Interviewer: The target is Dinitrogenase iron-molybdenum cofactor, from unclassified Candidatus Izimaplasma.

Target sequence: MAIIMNVKEVKVIAICANDTDTESNVASRFARCEYYTVYNHETLEFTFYKNIAKDEMSGAGGKAAKQISDLNVDVVLVPEVGPKAYDALEAFEIDIYRYTKSYSVRDAVYEFYENNLERVTSFTKKGKH

Starting minibinder: SPPRLRTFDVTVDGTPYNFPLGMEPGETAEEALEELLAQIDPDDPNYEVVREALAEAVRRLMQ

Structure prediction before any mutation:
Amino acid sequence: MAIIMNVKEVKVIAICANDTDTESNVASRFARCEYYTVYNHETLEFTFYKNIAKDEMSGAGGKAAKQISDLNVDVVLVPEVGPKAYDALEAFEIDIYRYTKSYSVRDAVYEFYENNLERVTSFTKKGKH
Amino acid sequence: SPPRLRTFDVTVDGTPYNFPLGMEPGETAEEALEELLAQIDPDDPNYEVVREALAEAVRRLMQ
């Protein structure tokens, strides 16, 4: 029986977003969403950032993960995550939680607090062979 | 000031468990553990192992 335990303090949460306000809907993509909303749990403030990776020809997942890491994010709330984005977020020690409903970024933070989001431990598979 | 938010990740033979907890200033180890234990599915076959791991994590955190 192999048991691994980790405890992490969460201060900064990033959420994939369609626009720049707290009532904006969460986005349907991680690496190519329009914005990242960053919520600081200590200050209770939302800050909004344009996704610099949105229009990348390739490597968007890694670049998006780098942007989020540079904002000192502890947790990211995503609708899905591809393999390269997953690997980068894990390397940056950013925990990944998945939402499956369309609601506001404020509601997504609430759902995270309520433990209603899936803790992601592998990348999102898309399609089949 | 809002509670300090922590997440407790336990993996038992590759099965992941995740428990968020908001911890108020002055919260005791016993109070924190009670809140975490309430989140474990009582019918989970790994219940006791997860409970023991969480109890140790709380003890270390609050020393």

Designer: All structures and binding outcomes here are computed predictions, not measurements.

Interviewer: What does changing the binder's threonine 11 to phenylalanine do?

Designer: Thr11 pairs backbone to backbone with target Ile4. The variant ranks about the same, so threonine stays. The ring adds packing against target Ile4 and Thr121, to no evident benefit.

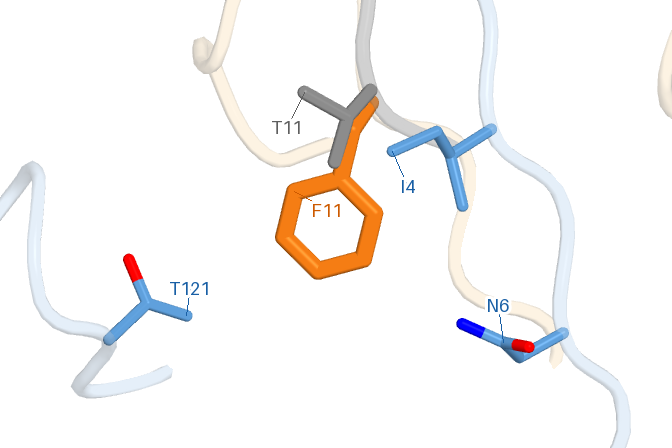
Threonine 11 to phenylalanine, with the old side chain gray, the new orange, and target Ile4, Asn6 and Thr121 blue. Only one of the repeated predictions is pictured each time, with dashes for its possible hydrogen bonds; the description keeps to bonds found in a majority of the models.

Interviewer: And asparagine 18 to proline?

Designer: Asn18 touches target Tyr97 and Arg119, hydrogen-bonding to the tyrosine. The modelled interaction gets stronger, making this the current lead. Proline keeps the packing and trades that bond for a backbone bond to target Asn115, perhaps by holding the strand in a suitable shape.

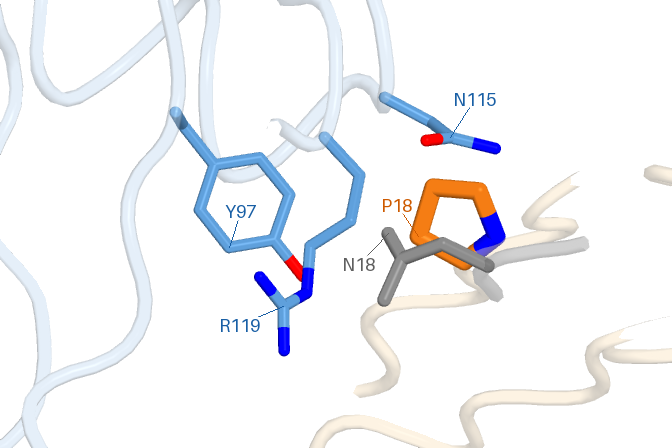
Asparagine 18 to proline, beside target Tyr97, Asn115 and Arg119.

Interviewer: What about proline 2 to arginine?

Designer: Pro2 rests against target His41, Glu42 and Leu44. The edit ranks worse and is dropped. Arginine still touches Leu44 and hydrogen-bonds to the other two backbones, apparently a poor exchange for proline's compact fit.

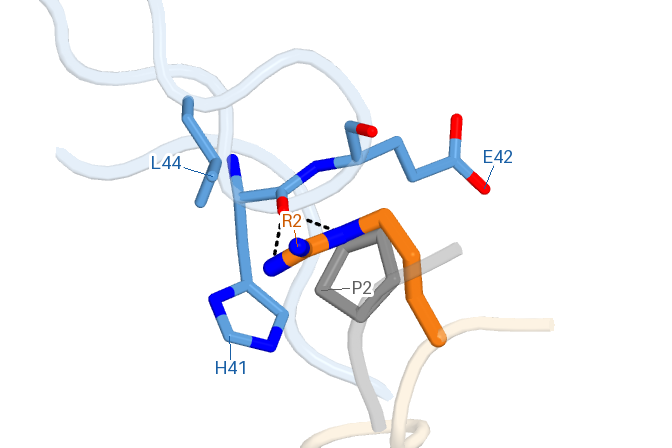
Proline 2 to arginine, near target His41, Glu42 and Leu44.

Interviewer: Aspartate 9 to alanine?

Designer: Asp9 pairs with target Asn6's backbone and forms a salt bridge with target Arg119, despite the target's negative Asp95 nearby. Alanine is predicted to bind far worse. No reliable pose emerges, so blaming the missing bridge is an inference.

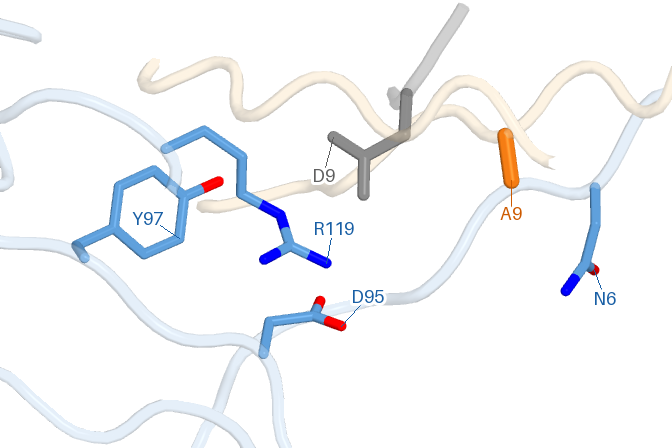
Aspartate 9 to alanine, with target Asn6, Asp95 and Arg119.

Interviewer: How does glutamine 39 to asparagine fare?

Designer: Gln39, on the binder's first helix, hydrogen-bonds to target Asn115. The calculation strongly disfavors the edit. Asparagine hardly reaches that partner, probably because it is one carbon shorter.

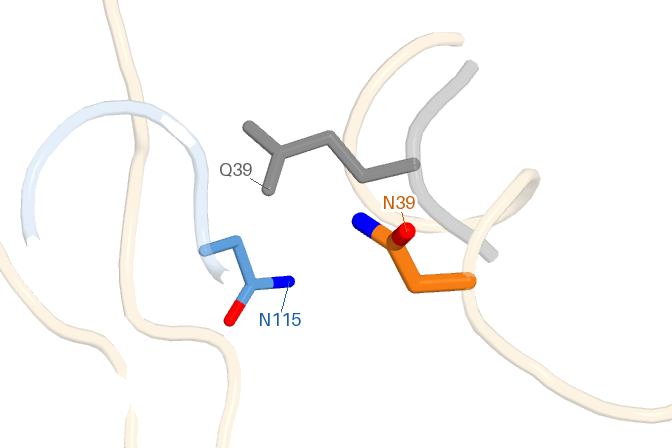
Glutamine 39 to asparagine, with target Asn115.

Interviewer: Arginine 4 to asparagine?

Designer: Arg4 makes a salt bridge with target Glu9. The variant is a much poorer predicted binder. Asparagine finds no lasting contact, likely lacking both the reach and the charge.

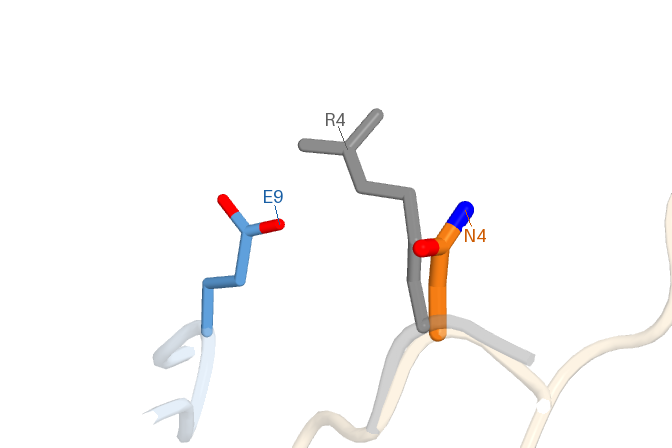
Arginine 4 to asparagine, with target Glu9.

Interviewer: What happens with proline 20 to glycine?

Designer: Pro20, in the second strand, lies against target Asn115. This ranks far worse. Glycine only grazes that residue, and having no side chain may also loosen the strand.

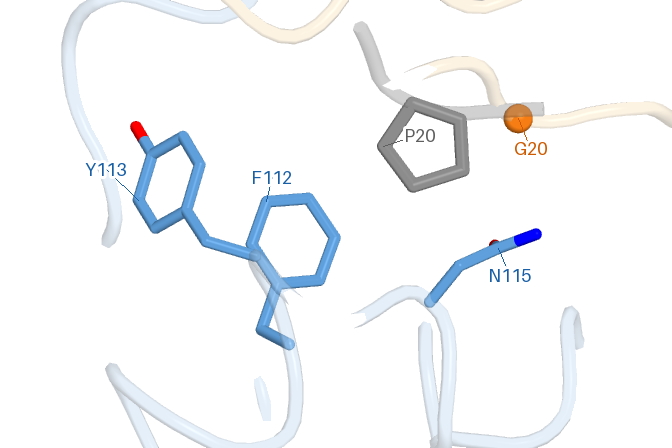
Proline 20 to glycine, near target Phe112, Tyr113 and Asn115.

Interviewer: This round combines threonine 7 to valine and proline 20 to valine.

Designer: Thr7 pairs with target Lys8's backbone and touches target Phe112, while Pro20 meets target Asn115. The pair is predicted to bind better and becomes the current lead. Val7 adds packing on target Lys8 and Val10, and Val20 gains target Phe112 and Tyr113. Covering nonpolar surface may help, but this round cannot separate the edits.

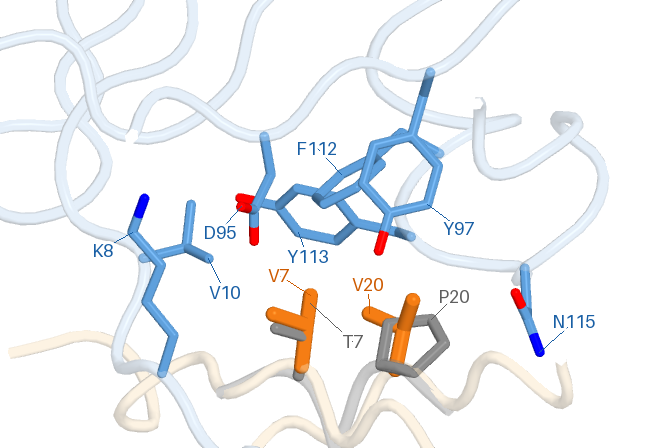
Threonine 7 to valine and proline 20 to valine, with target Lys8, Val10, Phe112 and Tyr113.

Interviewer: Proline 2 to aspartate?

Designer: Pro2 still sits against target His41, Glu42 and Leu44. The modelled interaction gets much weaker, with no trustworthy pose. Lost packing and repulsion from Glu42 are plausible causes.

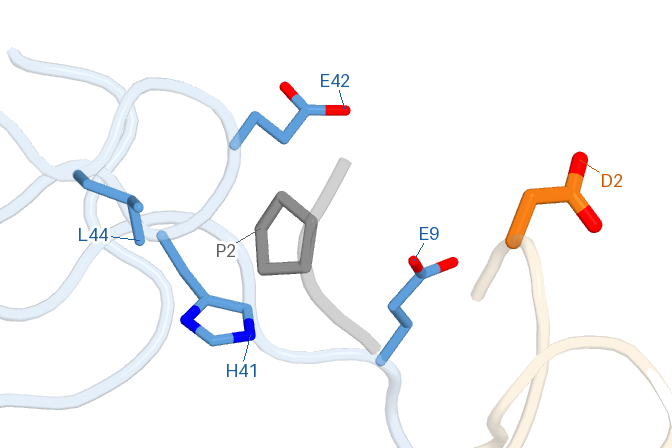
Proline 2 to aspartate, overlaid on the earlier design's pose, with target Glu9, His41, Glu42 and Leu44.

Interviewer: How about threonine 11 to arginine?

Designer: Thr11 has its backbone bond to target Ile4. The ranking hardly moves, and threonine stays. Arginine keeps the bond while approaching the target's positive Arg119, suggesting the backbone matters most here.

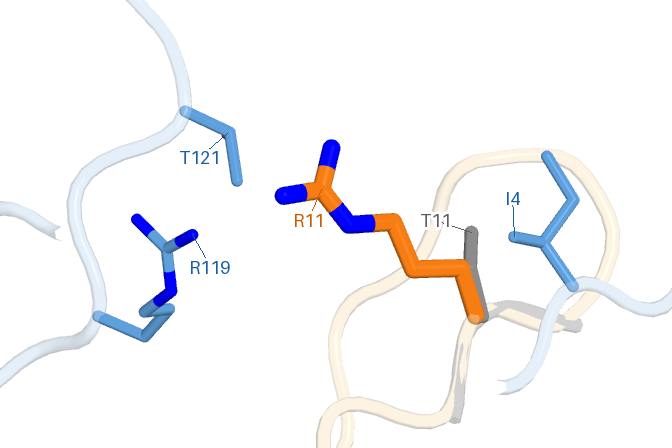
Threonine 11 to arginine, beside target Ile4, Arg119 and Thr121.

Interviewer: And threonine 11 to asparagine with aspartate 13 to glutamate?

Designer: Thr11 pairs with target Ile4, while Asp13 bonds to target Ala2 and touches target Met1. Together the edits rank worse. Binder positions 9, 11 and 13 now pair with target Met5, Ile3 and Met1, each one residue earlier. That slip may explain the loss, though neither edit can be singled out.

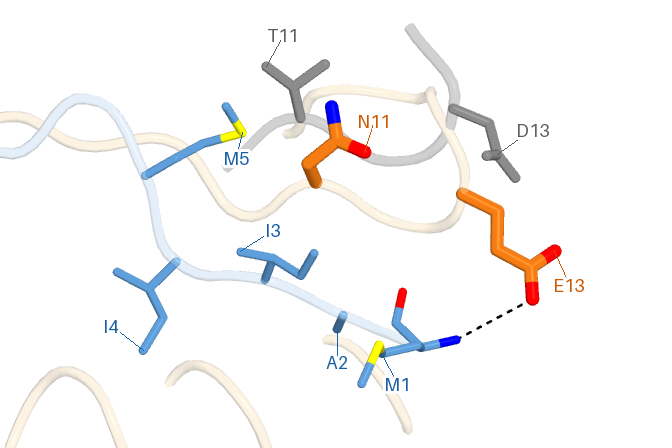
Threonine 11 to asparagine and aspartate 13 to glutamate, along target Met1 through Met5.

Interviewer: What does returning valine 7 to threonine do?

Designer: Val7 contacts target Lys8, Val10 and Phe112. The calculation favors the reversal, which becomes the current lead. Threonine keeps only the Lys8 backbone bond and Phe112 packing, so contacts don't explain the gain. It does show that binder Val20 accounts for the earlier pair's improvement.

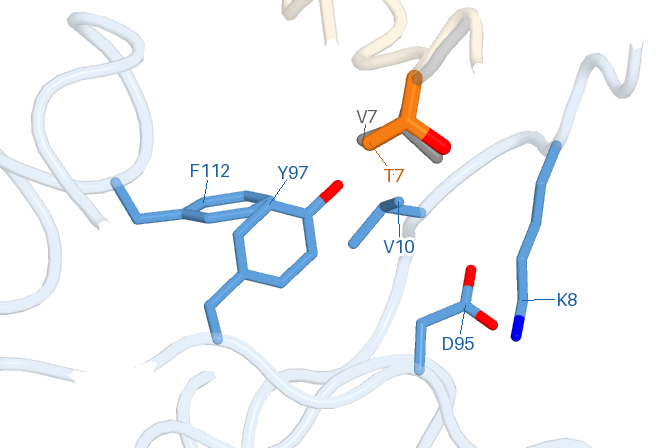
Valine 7 to threonine, with target Lys8, Val10 and Phe112.

Interviewer: Valine 12 to threonine, plus aspartate 13 to phenylalanine?

Designer: Both original residues touch target Met1, and Asp13 bonds to target Ala2. This is a far poorer predicted binder. Thr12 bonds to Met1's backbone and touches Ala2, while Phe13 merely brushes Met1. Losing the Ala2 bonds may unfasten the strand's end, but either edit could be responsible.

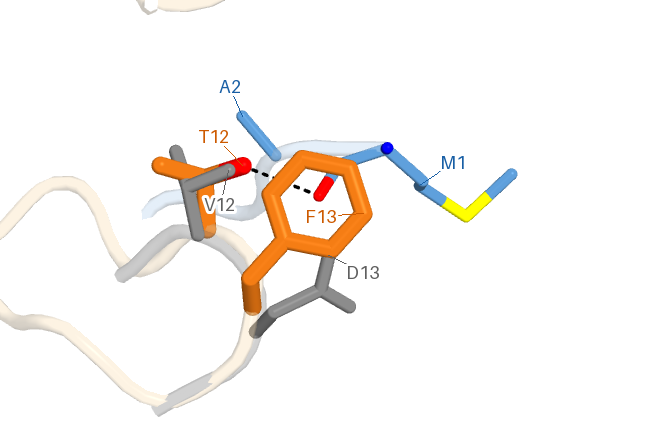
Valine 12 to threonine and aspartate 13 to phenylalanine, with the old binder overlaid on the new pose beside target Met1 and Ala2.

Interviewer: Alanine 53 to valine?

Designer: Ala53, on the second helix, scarcely reaches target Ile3 and Met5. Predicted binding is about level, so alanine stays. Valine meets Met5 as binder Leu54 loses it, possibly an even trade.

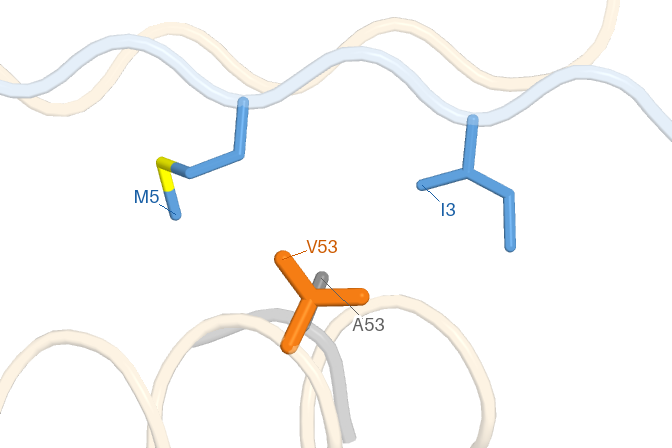
Alanine 53 to valine, near target Ile3 and Met5.

Interviewer: What about aspartate 13 to glycine?

Designer: Asp13 touches target Met1 and holds target Ala2 through both backbone and side chain. The calculation is largely indifferent, and the current lead stands. Glycine keeps just the backbone pairing, which suggests the side chain is dispensable.

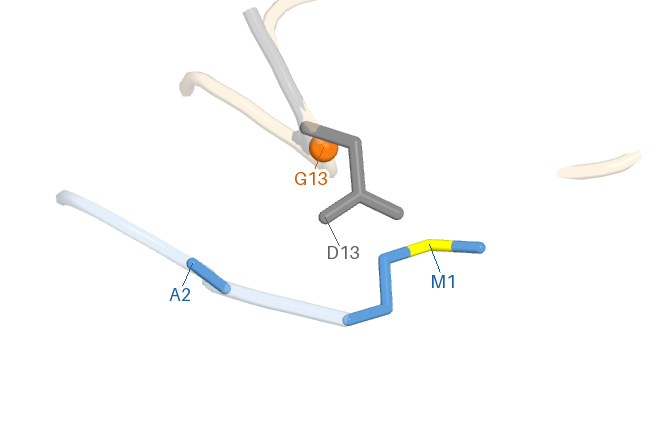
Aspartate 13 to glycine, with target Met1 and Ala2.

Interviewer: Leucine 5 to methionine?

Designer: Leu5 pairs with target Val10's backbone and nestles among target Val10, His41, Phe112 and Tyr113. The variant ranks similarly and is not kept. Methionine retains the pairing and the His41 and Tyr113 contacts, which seem sufficient.

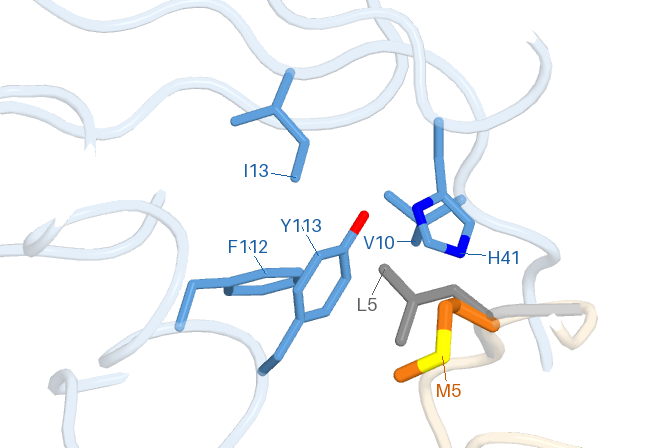
Leucine 5 to methionine, among target Val10, His41, Phe112 and Tyr113.

Interviewer: How does leucine 54 to tryptophan fare?

Designer: Leu54 leans on target Met5. The modelled interaction gets far weaker. Tryptophan makes no consistent target contact, and binder Pro18 loses its bond to target Asn115, hinting that the bulky ring disturbs the binder's own packing.

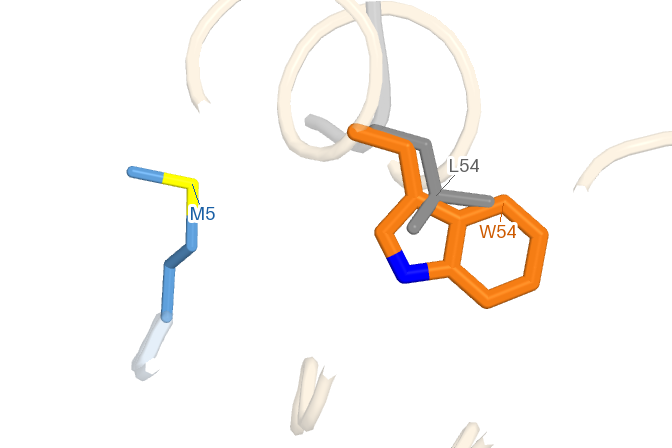
Leucine 54 to tryptophan, with target Met5.

Interviewer: And threonine 7 to valine with alanine 53 to leucine?

Designer: Thr7 contacts target Lys8 and Phe112, while Ala53 skims target Ile3 and Met5. The combination ranks much worse. Val7 adds packing on target Lys8 and Val10, and Leu53 reaches Ile3, but binder Val20 loses Phe112 and binder Val49 loses Ile3. Val7 already ranks below threonine, and leucine may add crowding, though its share is unknown.

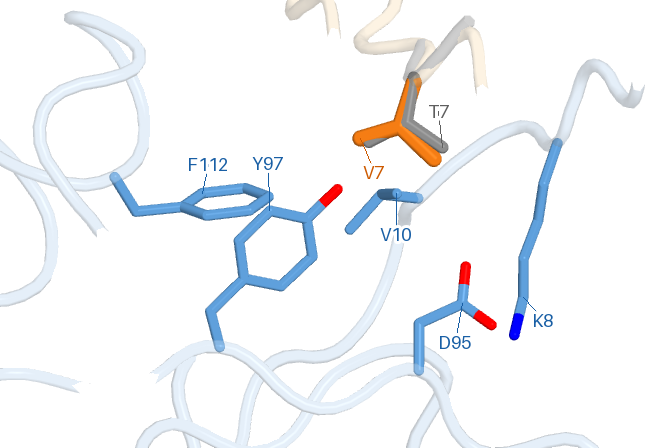
Threonine 7 to valine, beside target Lys8, Val10 and Phe112.

Interviewer: Which design comes out best overall?

Designer: The one carrying asparagine 18 to proline and proline 20 to valine. It is predicted to bind far better than the start, with a confidently modelled interface.

Final sequence: SPPRLRTFDVTVDGTPYPFVLGMEPGETAEEALEELLAQIDPDDPNYEVVREALAEAVRRLMQ

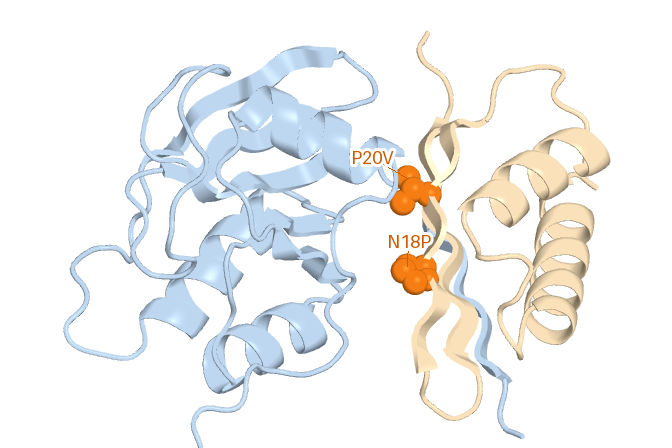
The final complex, with the target pale blue, the binder pale orange, and the changed side chains, Pro18 and Val20, as orange spheres.

Interviewer: What does this target want from a binder?

Designer: The predictions favor a binder strand whose positions 5, 7, 9, 11 and 13 pair with the backbone of target Val10, Lys8, Asn6, Ile4 and Ala2. Side chains at 11 and 13 appear adaptable while that alignment holds. Position 5 accepts leucine or methionine, and 7 prefers threonine to valine. Binder Arg4 and Asp9 supply charges opposite to target Glu9 and Arg119.

Around target Phe112, Tyr113 and Asn115, the predictions favor a rigid proline at binder position 18, a nonpolar valine at 20 and glutamine's reach at 39. They disfavor replacing binder Pro2 with a charged residue, removing either salt bridge, glycine at 20 and tryptophan at 54. Extra contacts alone are no guarantee of better predicted binding, especially when existing ones are lost.